# Changes to an antibody Fv against a cysteine methyltransferase

The target was a cysteine methyltransferase from Eubacteriales: MNKEEIIEYCLTLKNTYKDCPFSDDFESVTMKHCENKKWFALLMNVNERLYLNIKTDPNYSDILRNTYDYIIPAYHMNKEHWNTIIVDEKVDKTLVKELIEQSYQLTR

Starting Fv, with its heavy chain (HC) and light chain (LC) each numbered sequentially: VH: QVQLVQSGAEVKKPGASVKVSCKASGYTFTKNALHWVRQAPGQGLEWMGRINSNTGETKYAPRLQDRVTMTRDTSTSTVYMELSSLRSEDTAVYYCARSDLRGKQYWGQGTTVTVSS VL: DVVMTQSPLSLPVTLGQPASISCKSSQSLLYSEDFILLNWFQQRPGQSPRRLIYWATDRASGVPDRFSGSGSGTDFTLKISRVEAEDVGVYYCMQTYEVPFTFGQGTRLEIK

All structures and binding effects described here were predicted by a model, and none was measured in a laboratory.

## HC L101I + LC Y31P

The mutant HC L101I + LC Y31P was expected to be a weaker binder than the start. HC L101 had rested against target F22 and M44, while LC Y31 had hydrogen-bonded to target D19 and T30 and leaned on P21. The mutant could not be placed reliably, so its contacts were unknown. Proline's lack of a hydroxyl or isoleucine's different branching could have contributed.

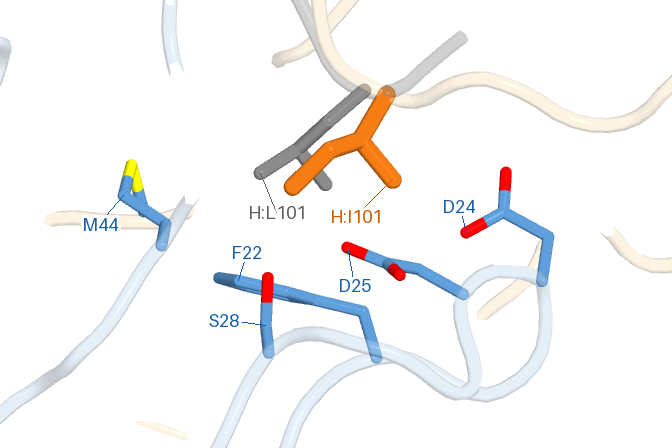
HC L101I near target F22, D25 and M44, with the old side chain gray, the new one orange and target residues blue. Throughout, dashed lines are the polar contacts of just the one model drawn; some don't hold up in repeat predictions, and the text doesn't count them.

## LC D34M + LC T96N

With LC D34M + LC T96N, the modelled interaction got much weaker. LC D34 had formed hydrogen bonds with target W39 and H76, the latter through backbone, and LC T96 had touched target D24. No dependable arrangement of the new complex emerged. Methionine may have suited a polar site poorly, but neither change was tested alone.

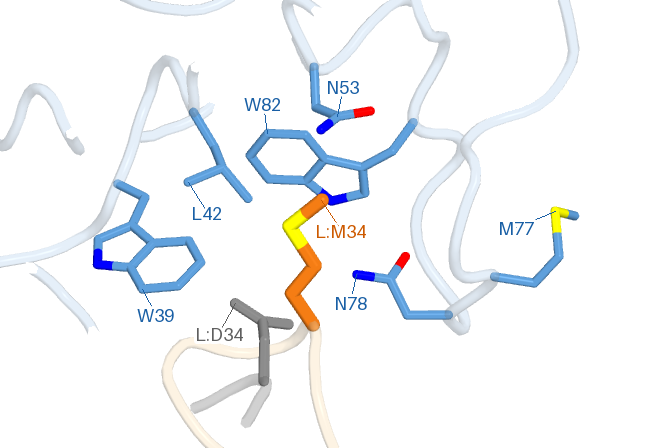
LC D34M with target W39, M77 and W82.

## LC Y31F

LC Y31F alone gave what was expected to be a far weaker binder. Phenylalanine kept the ring in CDR-L1 but lacked the hydroxyl, the likely source of the hydrogen bonds to target D19 and T30. That group probably helped position the starting design, although the mutant's placement was too uncertain to confirm this.

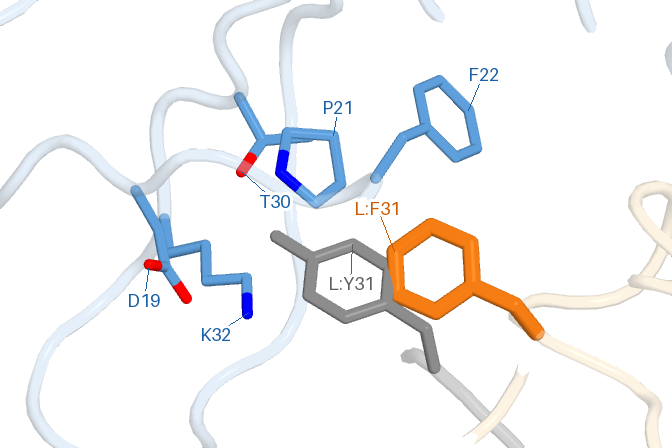
LC Y31F beside target D19, P21 and T30.

## HC A33Y + HC S53P

The modelled interaction got stronger with HC A33Y + HC S53P, and this mutant became the running best. In CDR-H1, alanine had reached only target F26, whereas tyrosine spanned D24, D25 and F26. In CDR-H2, proline met target F26 where serine had made no lasting contact. HC R50 lost touch with that ring, but LC Y97 gained a backbone hydrogen bond to target S23. Fuller coverage of this target loop plausibly explained the gain, to which either change could have contributed.

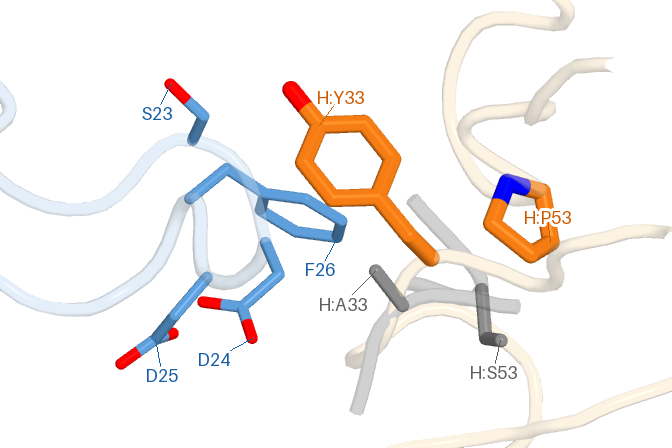
HC A33Y + HC S53P with target D24, D25 and F26.

## HC R102K + LC F101L

HC R102K + LC F101L left the modelled interaction about the same and was not kept. Lysine gave up the arginine's contact with target V46, and leucine only grazed target S23 and D24, against which phenylalanine had sat. New backbone hydrogen bonds between LC T96 and target S23 may have offset these losses.

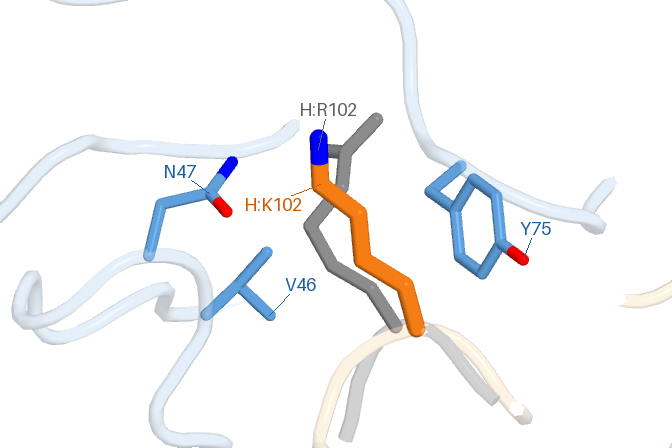
HC R102K near target V46, N47 and Y75.

## HC N32H + LC E33Y

The mutant HC N32H + LC E33Y was expected to be a stronger binder, and both changes were carried forward. LC E33 had lacked a consistent partner, but tyrosine lay against target W39, M77 and W82 and hydrogen-bonded to the W39 backbone. HC residue 32 only brushed target F26 before and after, while nearby HC H35 gained a hydrogen bond to target D24. An aromatic ring suits a patch of tryptophan and methionine, though the pairing left each change's share unresolved.

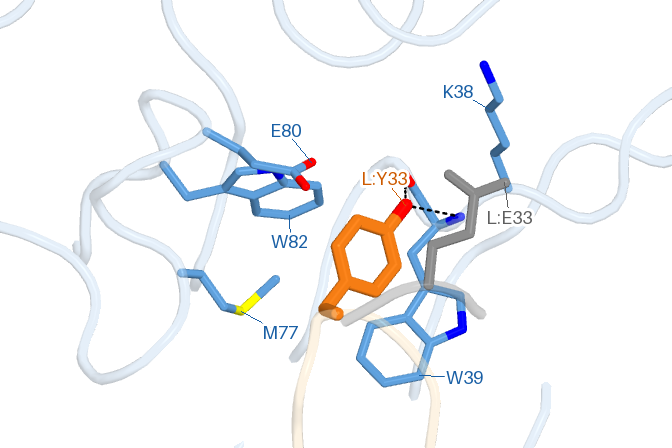
LC E33Y among target W39, M77 and W82.

## LC L37G

LC L37G made the modelled interaction stronger and joined the running best. Leucine had only skimmed target F22, and glycine made no persistent contact. Around it, LC W55 regained contact with target F22, LC F35 reached target Y75, and LC Y31 traded a hydrogen bond to the backbone of target P21 for one to S23. Some contacts were lost too, but removing the side chain may have let these aromatic neighbours settle better.

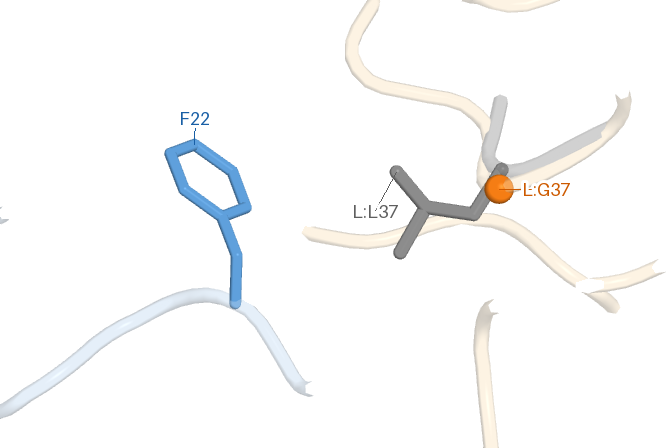
LC L37G next to target F22.

## HC Y33H + HC S99N

A weaker binder than the running best was expected from HC Y33H + HC S99N. Histidine retained target D25 and F26 but no longer reached D24, and asparagine made only marginal contact with target D24, which serine had lain against. Both changes thus loosened contact with the same aspartate, a possible cause of the decline.

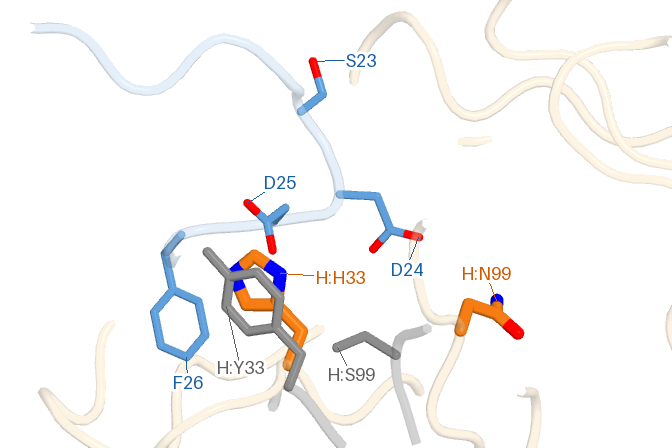
HC Y33H + HC S99N with target D24, D25 and F26.

## HC K31H + HC Y33V

The modelled interaction got far weaker with HC K31H + HC Y33V. Histidine scarcely reached target E27, the lysine's former partner, and valine kept target F26 while losing D24 and D25. The hydrogen bond from HC H35 to target D24 also disappeared. Valine was probably too short to cover the loop, although its effect was not isolated.

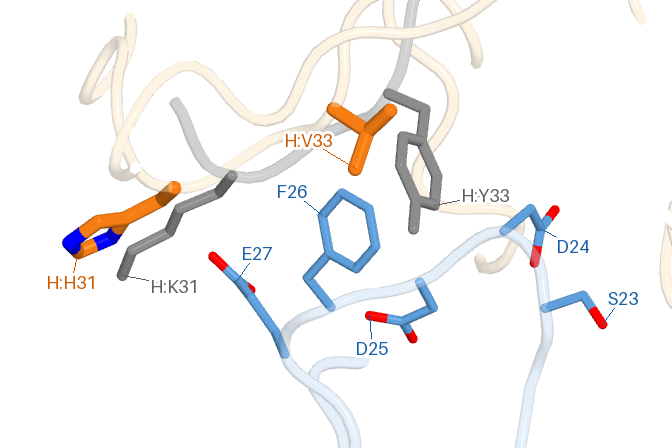
HC K31H + HC Y33V with target D24, D25, F26 and E27.

## HC R102E

HC R102E was expected to bind about as well as the running best, which stayed in place. Arginine had contacted target V46 and Y75, whereas glutamate kept only V46. That a charge reversal mattered so little suggested that this CDR-H3 position supplied no important electrostatic attraction.

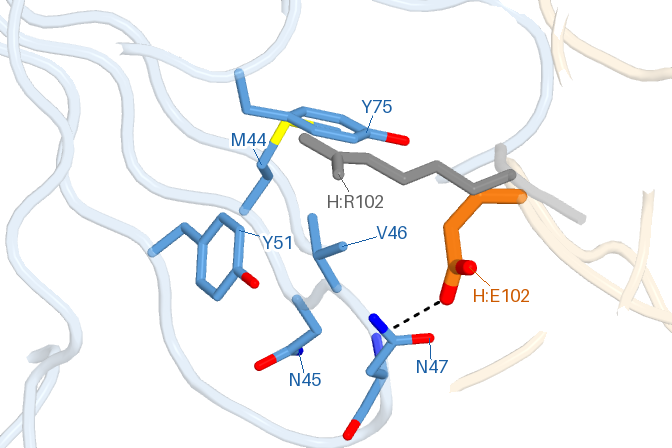
HC R102E near target V46 and Y75.

## HC R102K + LC Y97F

With HC R102K + LC Y97F, the modelled interaction was essentially unchanged, and neither change was adopted. Lysine preserved the contacts with target V46 and Y75. Phenylalanine preserved the backbone hydrogen bond to target S23, consistent with a bond that needed no tyrosine hydroxyl.

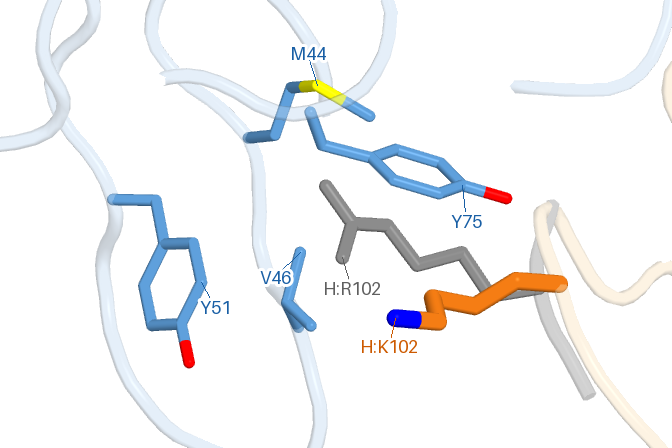
HC R102K with target M44, V46 and Y75.

## LC W55V + LC Y97T

LC W55V + LC Y97T was expected to be a much weaker binder. The CDR-L2 tryptophan had bridged target F22, Y75 and H76, of which valine reached only H76. Threonine maintained the backbone hydrogen bond to target S23, so the lost aromatic surface seemed the likelier explanation, though this pair could not establish it.

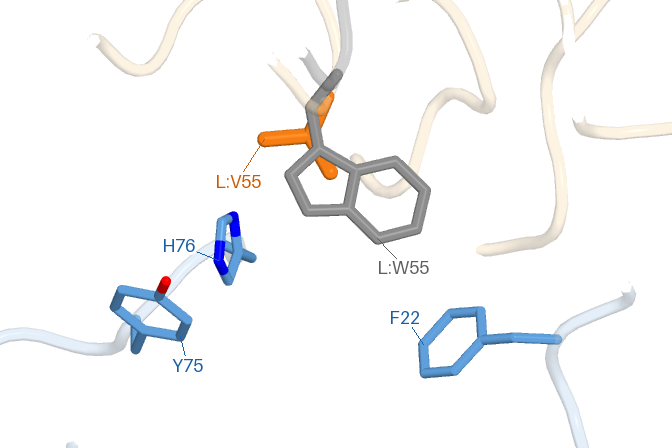
LC W55V facing target F22, Y75 and H76.

## HC T30W + HC Y33L

Combining HC T30W + HC Y33L made the modelled interaction weaker. Despite its bulk, tryptophan stayed at the fringe of target F26, as threonine had. Leucine held target F26 but lost D24 and D25, and the hydrogen bonds from HC H35 and HC R50 to the same loop vanished. Like valine, leucine appeared unable to replace the tyrosine's long, flat side chain.

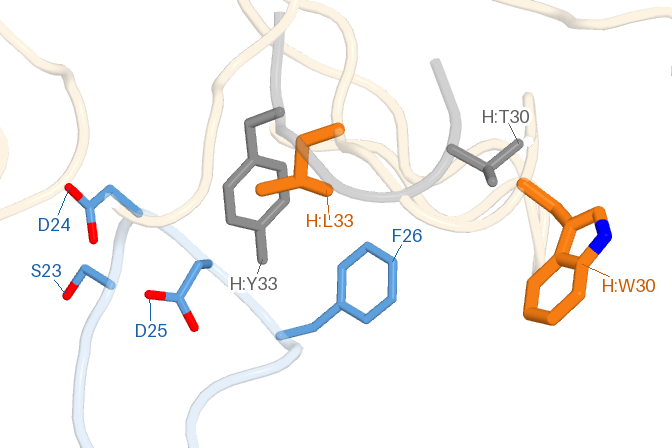
HC T30W + HC Y33L with target D24, D25 and F26.

## HC L101Y

The single change HC L101Y was expected to give a weaker binder. Leucine had touched target F22 and D25, while tyrosine kept only D25. Salt bridges formed from HC K31 to target E27 and from HC R102 to target D25, but HC H35 lost its hydrogen bond to target D24. The larger ring may have forced a rearrangement that cost more than the salt bridges returned.

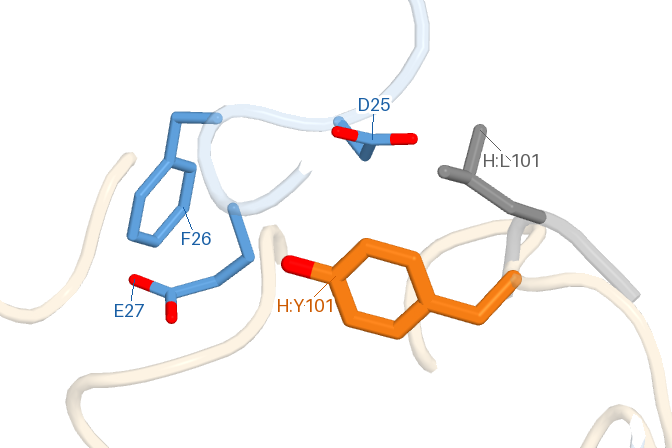
HC L101Y near target D25, F26 and E27, with the old binder overlaid on the new pose.

## LC Y33R + LC Y97N

The modelled interaction got weaker with LC Y33R + LC Y97N. LC Y33 had covered target W39, M77, E80 and W82, but arginine left that patch and merely brushed target K38. Asparagine retained the backbone hydrogen bond to target S23. A flexible, charged side chain was probably a poor match for the largely nonpolar patch, though it was not tested alone.

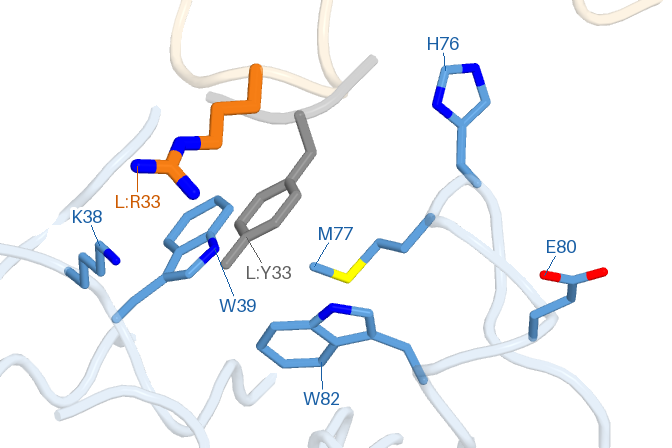
LC Y33R with target K38, W39, M77 and W82.

## LC W55S

On its own, LC W55S made the modelled interaction far weaker. Serine lost target F22 and Y75 and hardly reached H76. HC R102 picked up new contacts, including one with target F22, without rescuing the mutant. This isolated the importance of the tryptophan, most likely as a broad surface joining two target loops.

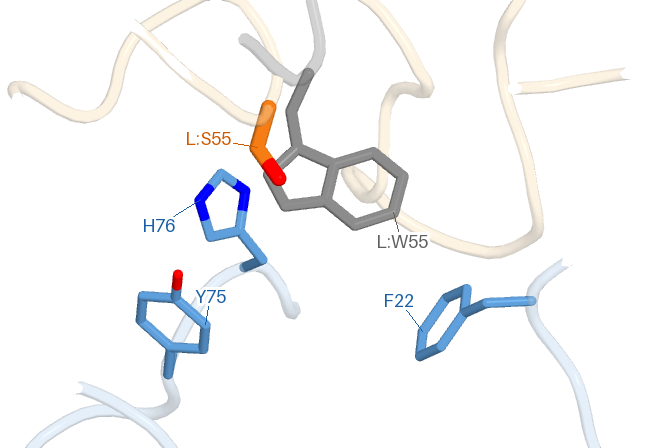
LC W55S beside target F22, Y75 and H76.

## HC Q105H + LC F35V

HC Q105H + LC F35V was expected to be a weaker binder. LC F35 had nestled among target F22, W39, L42, Y75, H76 and M77, and valine retained only F22. Histidine lost the glutamine's faint contact with target D24. An underfilled hydrophobic pocket was a plausible cause, although the HC change could also have contributed.

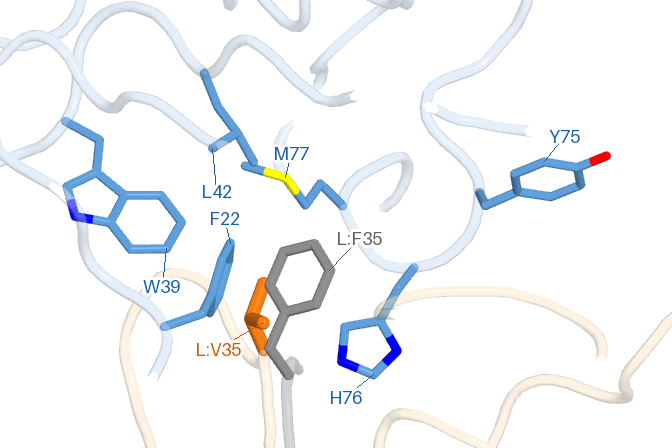
LC F35V among target F22, W39, L42, Y75, H76 and M77.

## LC W55N + LC F101E

With LC W55N + LC F101E, the modelled interaction got weaker. Asparagine touched and hydrogen-bonded to target H76 but lost F22 and Y75. Glutamate replaced a ring that had rested on target S23 and D24, putting a negative charge near that aspartate. Both changes looked unfavorable, though the new hydrogen bond may have kept the decline smaller than in the LC W55V and LC W55S mutants.

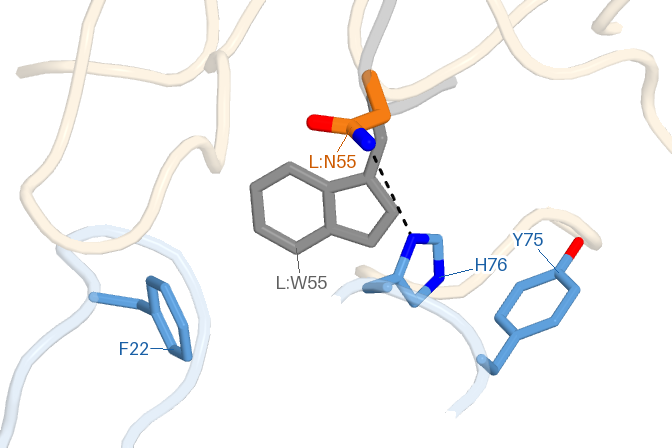
LC W55N with target F22, Y75 and H76.

## HC N32H + HC A33Y + HC S53P + LC E33Y + LC L37G

The overall best design carried HC N32H + HC A33Y + HC S53P + LC E33Y + LC L37G. It was expected to be a far stronger binder than the start, and its interface was predicted with confidence.

Final sequence: VH: QVQLVQSGAEVKKPGASVKVSCKASGYTFTKHYLHWVRQAPGQGLEWMGRINPNTGETKYAPRLQDRVTMTRDTSTSTVYMELSSLRSEDTAVYYCARSDLRGKQYWGQGTTVTVSS VL: DVVMTQSPLSLPVTLGQPASISCKSSQSLLYSYDFIGLNWFQQRPGQSPRRLIYWATDRASGVPDRFSGSGSGTDFTLKISRVEAEDVGVYYCMQTYEVPFTFGQGTRLEIK

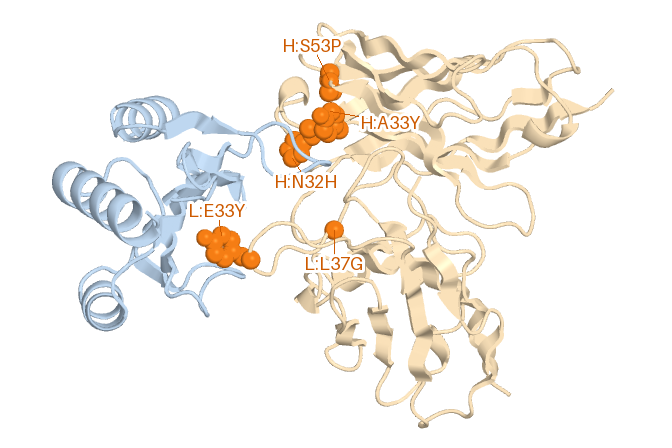
The final complex, with the target pale blue, the binder pale orange and side chains that differ from the start as orange spheres.

## What the predictions favored

The predictions favored LC aromatic residues against the target's nonpolar surfaces: LC W55 across target F22, Y75 and H76, LC F35 in the adjoining pocket, and LC Y33 on target W39, M77 and W82. The evidence was most direct for the tryptophan. Glycine was preferred to leucine at LC 37, perhaps because it left room for nearby rings.

Along the target loop from P21 to E27, the favored design placed tyrosine at HC 33, proline at HC 53 and leucine at HC 101. It also kept tyrosine at LC 31, whose hydroxyl mattered in the starting design. HC 102 tolerated either charge, and LC 97 kept its backbone hydrogen bond with every side chain tried.

The predictions argued against shrinking the central aromatic residues or enlarging HC L101 to tyrosine. Less directly, paired changes counted against arginine at LC 33, a negative charge beside target D24, and replacing LC D34 and LC T96 together.